Scientist: The target is shikimate kinase from Eubacteriales.

Target sequence: MRIIICGLNGAGKSTLGKALAEQLHYEFRDIEDYYFPKTDDKYEYSVLRTEEEVAALLLKDLEENENVVLASVRGNYSKQIEKLFDLAVCIDIPKEIRMARVRKRSNDKFGNRMLPGGDLYESEERFFKMVAARSDDHAKRWLTELSCPVISIDGTAEVATNVEIILKRIDC

Starting minibinder sequence: LEETLSKDEKNQLDVLFDKIKEAKAAGKLIVLYDADPEAQVVTLVAKNGDKIVLNIDPLLVREYLKYLYGDS

Predicted complex (target, then binder):
């Protein structure tokens, strides 16, 4: 099965996706690794793929791997990719909680560089403002065009609880 | 989105996407961005290895693309 774990930034997609893939003995993929194939110690994210190249790489990887969990905010990179998903899992989470998680992840990754006076402060604050302005309705619109089942889970619940819910849905 | 970006930031992003469109119209498929904050440039790289150097803020491009691909 090809499973997408989707939701807004800070919903816990990678954490849940890794845990699910481990239980299923599936491959795990994070969409960010397709966009950012290289990071460096100074600036991170030094090389960026275009969306066209990401879509091509993702399609090839999904076609070659039948048993995969993909963590991504969305899955509508092409109609071909949309048709390959067997299950979509949408993580629902309050905005305040996901924003706190986004800020924590930035701080864990960049430390003082993302704080006032740091060289990444302005760019990370810009990123936080963009993520905070995102509407839940806009982020879920692409799901209405999927032919596969779509389930919602509570992003504030324990990871193990959510994994069990998903496993019961796929009759593992 | 437009409300969170300054006029200058929007203009820089417009330059980026206009150059991608121009390259595509000329038969050059852009497959990669190389964003270098030290050189203060973003380089577009075509599949055939051709390069287009843009004098735009690399950190703006990195954060905007991280936002787009996490949200589209």
């Amino acid at each position: 099965m090809r499973i997408i774990i989707c939701g807004l930034n800070g919903a816990g997609k990678s954490t849940l996706g890794k845990a699910l893939a481990e239980q299923l003995h599936y491959e795990f993929r994070d969409i960010e690794d397709y966009y950012f194939p290289k990071t460096d110690d100074k600036y991170e994210y030094s090389v960026l793929r275009t969306e066209e190249e990401v879509a091509a790489l993702l399609l090839k990887d999904l076609e070659e791997n039948e048993n995969v969990v993909l963590a991504s905010v969305r899955g509508n990179y092409s109609k071909q990719i949309e048709k390959l998903f067997d299950l979509a899992v949408c993580i629902d989470i309050p905005k305040e909680i996901r924003m706190a998680r986004v800020r924590k992840r930035s701080n864990d990754k960049f430390g003082n560089r993302m704080l006032p006076g740091g060289d990444l402060y302005e760019s990370e604050e810009r990123f936080f403002k963009m993520v905070a302005a995102r509407s839940d309705d806009h982020a879920k619109r692409w799901l209405t065009e999927l032919s596969c089942p779509v389930i919602s889970i509570d992003g504030t619940a324990e990871v193990a609880t959510n994994v069990e819910i998903i496993l019961k849905r796929i009759d593992c | 989105l437009e409300e969170t970006l300054s006029k200058d930031e929007k203009n820089q992003l417009d330059v980026l996407f206009d150059k991608i469109k121009e390259a595509k119209a000329a038969g050059k498929l852009i497959v990669l961005y190389d964003a270098d904050p030290e050189a203060q440039v973003v380089t577009l790289v075509a599949k055939n290895g051709d390069k287009i150097v843009l004098n735009i803020d690399p950190l703006l491009v990195r954060e905007y693309l991280k936002y787009l691909y996490g949200d589209s």

Colleague: All structures and outcomes here are computed predictions, with no experimental confirmation.

Scientist: What happens with tryptophan in place of the binder's Ile30?

Colleague: The modelled interaction gets weaker. Ile30 sits in a loop, resting against the target's Thr50 and hydrogen-bonding to it through the backbone. The bulky indole may fit poorly there, but the variant's placement is too uncertain to tell. The starting design remains the running best.

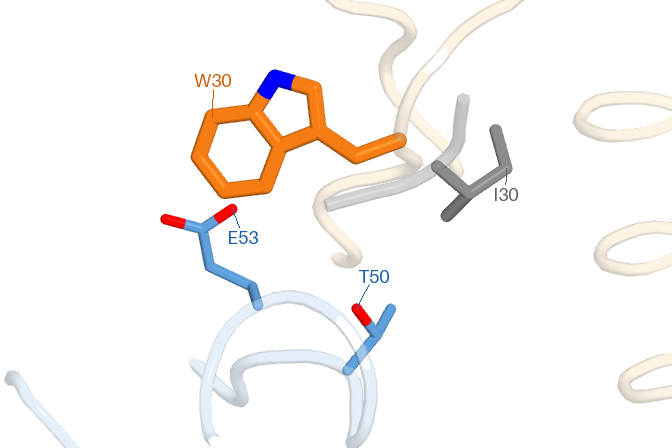
Tryptophan (orange) in place of Ile30 (gray), overlaid on the earlier pose, with target residues Thr50 and Glu53 in blue. Here and below, any dashes link polar atoms that lie close in one sampled model; the text follows the consensus of the predictions, so the two can differ.

Scientist: And methionine in place of Tyr69, in the binder's second helix?

Colleague: That weakens the modelled interaction, so tyrosine stays. It lies against the target's Tyr35 and Glu51, where a flexible chain may be a poor substitute for a flat ring. The variant has no reliable pose to confirm this.

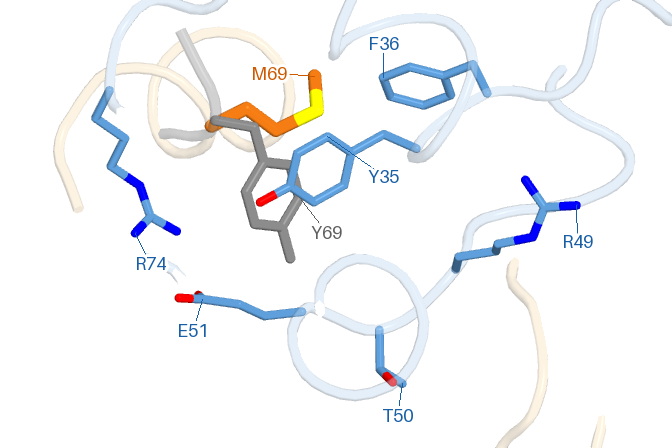
Methionine in place of Tyr69, near the target's Tyr35, Glu51 and Arg74.

Scientist: What about tyrosine in place of both Lys24 and Ala35, with phenylalanine in place of Lys66?

Colleague: The modelled interaction is weaker, and none is kept. The binder's Lys24 and Lys66 form salt bridges with the target's Glu52 and Glu124 respectively, while Ala35 pairs with the backbone of target Ser46. Losing the charges could matter, but the new contacts are uncertain and no substitution can be blamed alone.

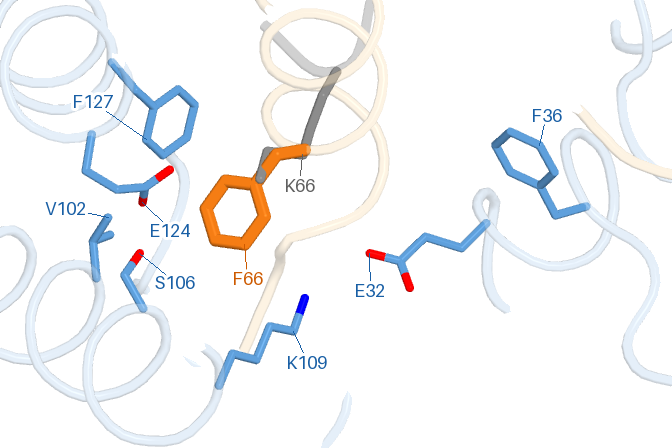
Phenylalanine in place of Lys66, near the target's Phe36, Glu124 and Phe127.

Scientist: How does isoleucine in place of Tyr33 fare?

Colleague: The modelled interaction gets stronger, making this the running best. This position in the binder's first strand keeps its backbone hydrogen bond with target Leu48 and still touches Leu48 and Thr50, though no longer Arg49. Beta-branched residues favor strands, so isoleucine may steady the pairing. The contacts alone do not explain the gain.

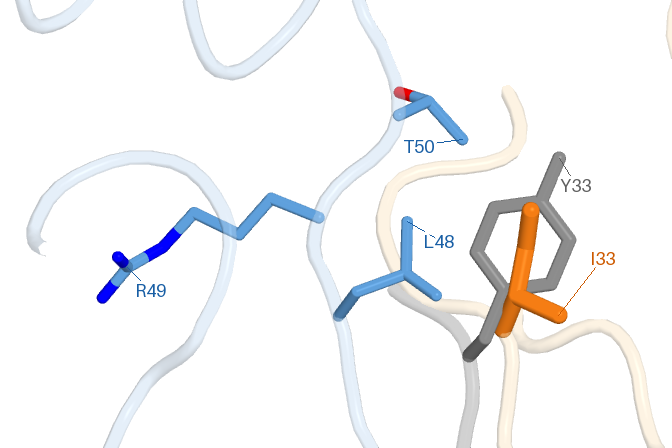
Isoleucine in place of Tyr33, beside the target's Leu48, Arg49 and Thr50.

Scientist: On the same strand, what does threonine in place of Val31 do?

Colleague: The modelled interaction is about the same, and valine stays. Both residues pair with the backbone of target Thr50 and touch target Glu53, probably because their shapes are so alike.

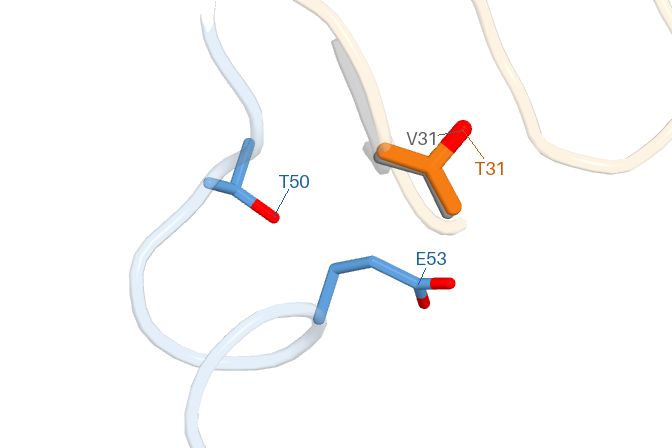
Threonine in place of Val31, with the target's Thr50 and Glu53.

Scientist: Suppose a round combines leucine in place of Thr4, tyrosine in place of Pro37 and aspartate in place of Tyr67?

Colleague: The modelled interaction weakens, and all are dropped. In the running best, Thr4 touches the target's Lys129 and Met130, Pro37 meets its Tyr43, and Tyr67 covers its Phe127, Met130, Val131 and Arg134. Aspartate seems ill suited to that largely nonpolar patch, but with several changes and no dependable pose, the cause stays open.

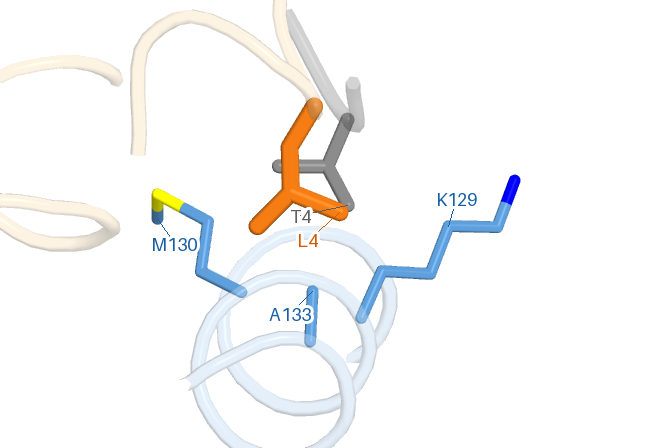
Leucine in place of Thr4, overlaid on the earlier pose, near the target's Lys129, Met130 and Ala133.

Scientist: And tryptophan in place of Tyr67, by itself?

Colleague: There is little change in the modelled interaction, so tyrosine remains. Tryptophan covers the same target residues and hydrogen-bonds to the backbone of Met130. That patch apparently accepts either aromatic side chain.

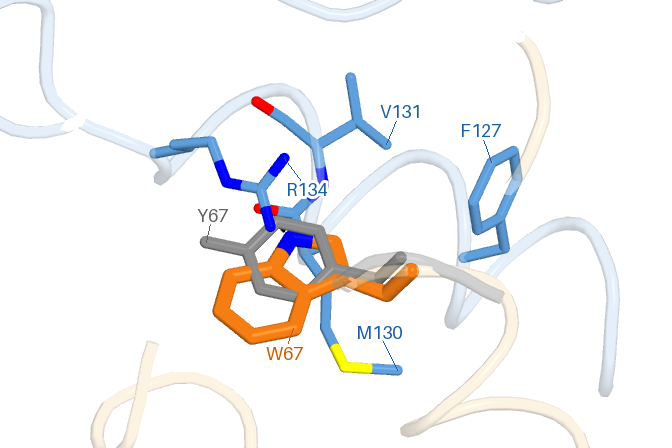
Tryptophan in place of Tyr67, with the target's Phe127, Met130, Val131 and Arg134.

Scientist: What comes of tyrosine in place of Lys24, tryptophan in place of Leu32 and phenylalanine in place of Pro37?

Colleague: A far weaker modelled interaction, so none carries forward. The original residues meet the target's Glu52, Arg49 and Tyr43 respectively. Added bulk and a lost salt bridge might disturb that stretch, but the variant cannot be placed with confidence and the effects cannot be separated.

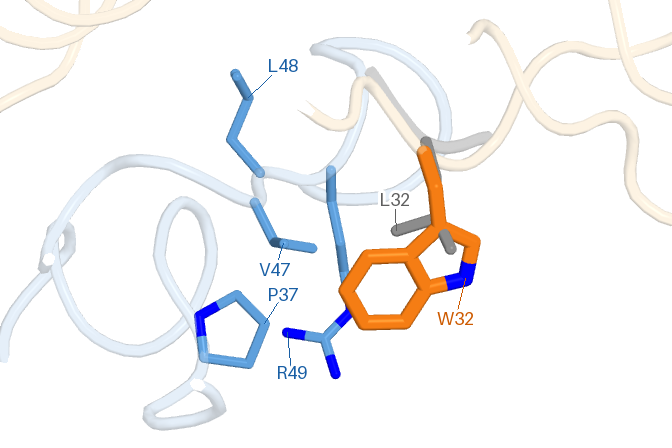
Tryptophan in place of Leu32, near the target's Val47, Leu48 and Arg49.

Scientist: How about tyrosine in place of Leu65, in the second helix?

Colleague: The modelled interaction gets far stronger, and Tyr65 joins Ile33 in the running best. Leucine touches only the target's Leu48, whereas tyrosine also reaches its Tyr35 and Phe36, plausibly filling an aromatic corner more completely. Elsewhere, binder Asp57 gains a salt bridge to target Arg126, and the backbones of binder Tyr67 and Leu68 gain hydrogen bonds to target Asn9 and Arg134.

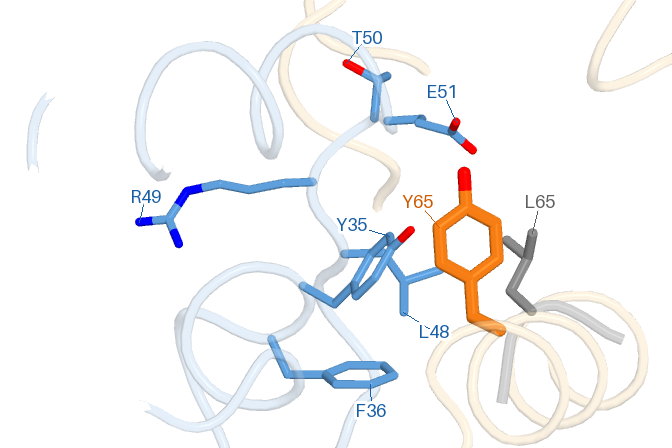
Tyrosine in place of Leu65, with the target's Tyr35, Phe36 and Leu48.

Scientist: What does aspartate in place of Glu63 do on that helix?

Colleague: It leaves the modelled interaction roughly level and is not adopted in this round. The shorter acid gains a hydrogen bond to target Ser123 and a salt bridge to target Arg126. Like glutamate, though, it sits near the target's negatively charged Glu124, and the extra bonds bring no clear benefit.

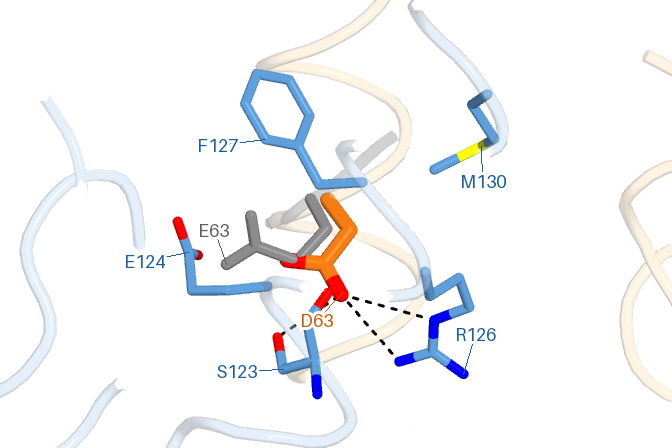
Aspartate in place of Glu63, near the target's Ser123, Glu124 and Arg126.

Scientist: And arginine in place of Lys66?

Colleague: The modelled interaction holds about steady, so the running best stands. Arginine preserves the salt bridge to target Glu124 and the contact with Phe127, and also reaches the target's Tyr43 and Tyr45. However, binder Pro37 and Glu38 lose their packing against that Tyr43, which may offset the gain.

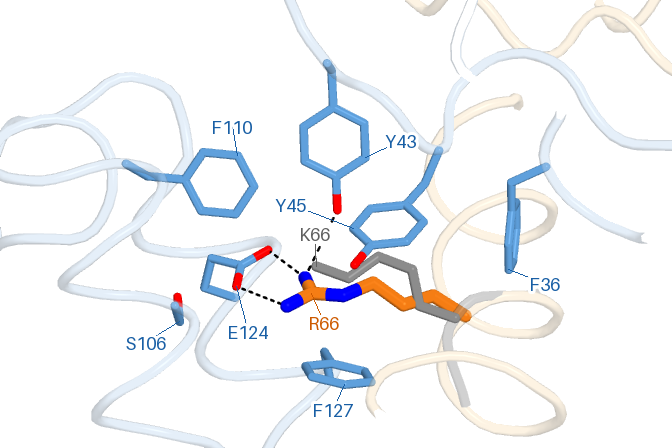
Arginine in place of Lys66, with the target's Tyr43, Tyr45, Glu124 and Phe127.

Scientist: What about glutamate in place of Leu29, in a binder loop?

Colleague: The modelled interaction becomes weaker, and leucine is retained. It rests against the target's Glu52, whereas glutamate gives up that packing and brings a negative charge close to both Glu52 and Glu53. Repulsion is a likely explanation.

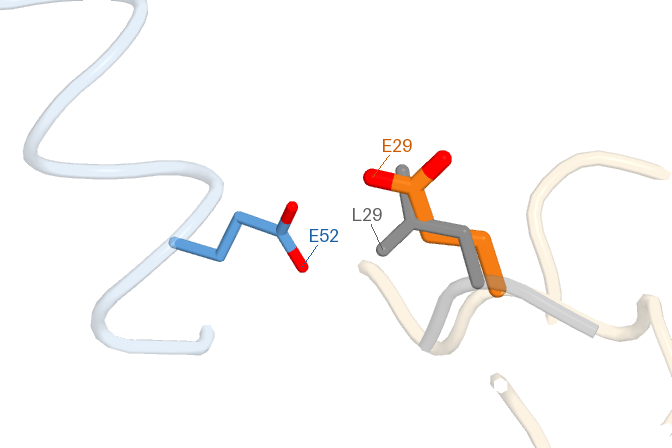
Glutamate in place of Leu29, beside the target's Glu52.

Scientist: How does aspartate in place of Tyr65 turn out?

Colleague: It makes the modelled interaction far weaker, so tyrosine stays. No trustworthy pose emerges, but a small charged group presumably cannot replace a ring against the target's Tyr35, Phe36 and Leu48, and burying a carboxylate is costly.

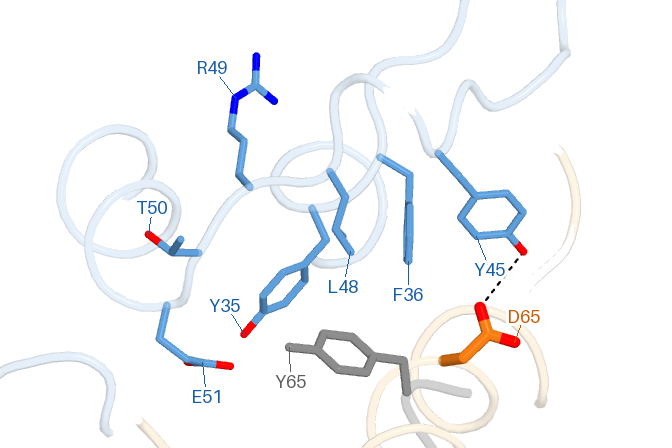
Aspartate in place of Tyr65, near the target's Tyr35, Phe36 and Leu48.

Scientist: In the binder's tail, what happens with arginine in place of Asp71?

Colleague: The modelled interaction weakens, and aspartate is kept. Asp71 hydrogen-bonds to target Ser14 while lying near the target's Asp30 and Glu32. Arginine loses that bond but forms a salt bridge and a backbone hydrogen bond with Glu32. That looks like a better charge match, so the contacts do not explain the result.

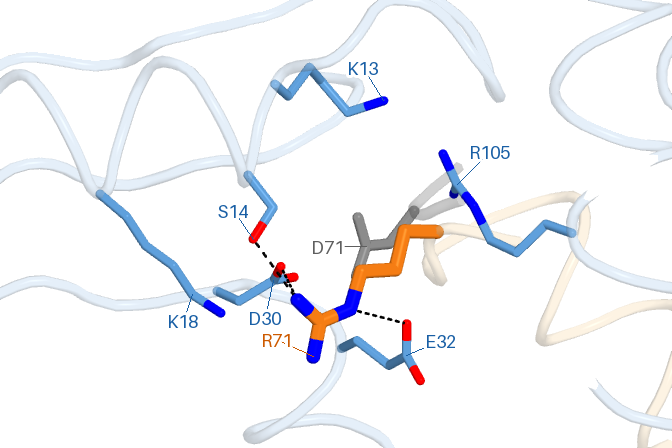
Arginine in place of Asp71, with the target's Ser14, Asp30 and Glu32.

Scientist: What about proline in place of Glu2, aspartate in place of Glu63 and arginine in place of Lys66?

Colleague: Together they strengthen the modelled interaction, and all enter the running best. Glu2 has no consistent partner, while proline lies against target Met130. Asp63 bonds with the target's Ser123 and Arg126, and Arg66 keeps the bridge to target Glu124 while reaching its Tyr45 and Ser106. Binder Tyr65 loses touch with target Tyr35. Neither helix substitution helps alone, so the gain may come from proline or from the combination.

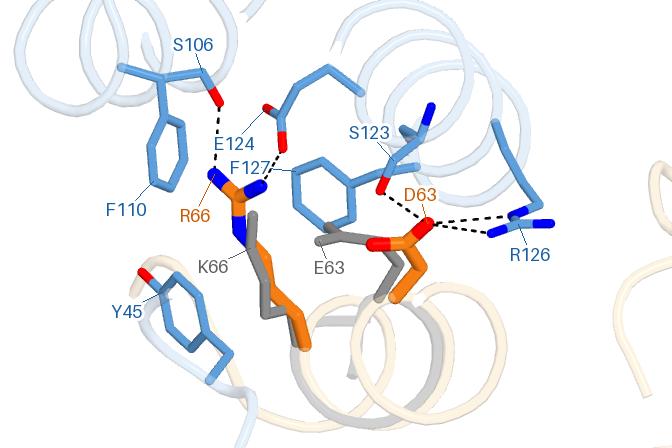
Arginine in place of Lys66 and aspartate in place of Glu63, with the target's Tyr45, Ser106, Ser123, Glu124 and Arg126.

Scientist: And valine in place of Leu59, histidine in place of Asp63 and phenylalanine in place of Tyr65?

Colleague: The modelled interaction gets much weaker, and the running best is unchanged. Leu59 nestles against the target's Leu120 and Ser123, whereas valine only grazes Ser123. Histidine keeps the hydrogen bond to that serine but loses the salt bridge to target Arg126. Phenylalanine contacts the target's Tyr35, Phe36 and Leu48, so the visible losses lie elsewhere, though no substitution is isolated.

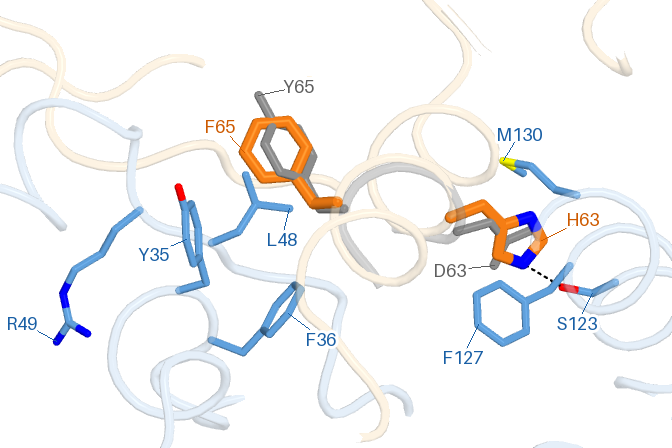
Histidine in place of Asp63 and phenylalanine in place of Tyr65, with the target's Tyr35, Phe36, Leu48 and Ser123.

Scientist: Which design is best overall?

Colleague: The one carrying Pro2, Ile33, Asp63, Tyr65 and Arg66. Its modelled interaction is far stronger than the starting design's, and its interface is confidently predicted.

Its sequence: LPETLSKDEKNQLDVLFDKIKEAKAAGKLIVLIDADPEAQVVTLVAKNGDKIVLNIDPLLVRDYYRYLYGDS

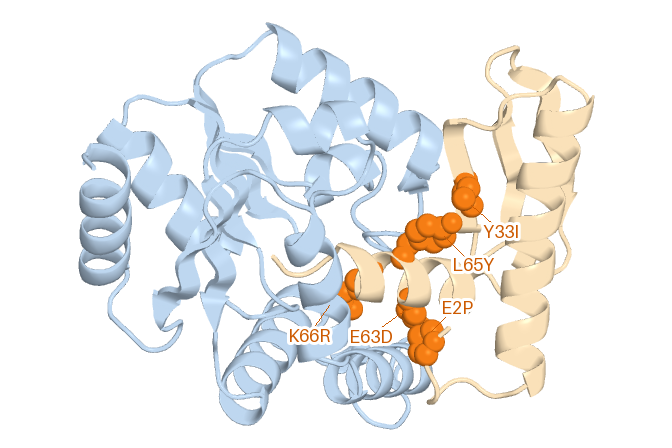
The whole final complex, with the target pale blue, the binder pale orange and side chains that differ from the start as orange spheres.

Scientist: So what does this target want from a binder?

Colleague: The predictions favor a strand whose positions 31, 33 and 35 pair with the backbone of the target's Thr50, Leu48 and Ser46, with isoleucine preferred over tyrosine at 33. On the binder's second helix, they favor tyrosine at 65 against target Phe36 and Leu48, tyrosine at 69 against target Tyr35, and tyrosine or tryptophan at 67 over the patch around target Phe127 and Met130. A positive residue at 66 complements target Glu124. Aspartate at 63 reaches target Arg126, but a gain appears only alongside the binder's Pro2 and Arg66.

They disfavor acids at binder positions 29 and 65, tryptophan at 30, methionine at 69 and arginine at 71. Less certainly, since the evidence comes from combined substitutions, they favor keeping the binder's Lys24 and Leu59 and avoiding large rings at its positions 32, 35 and 37.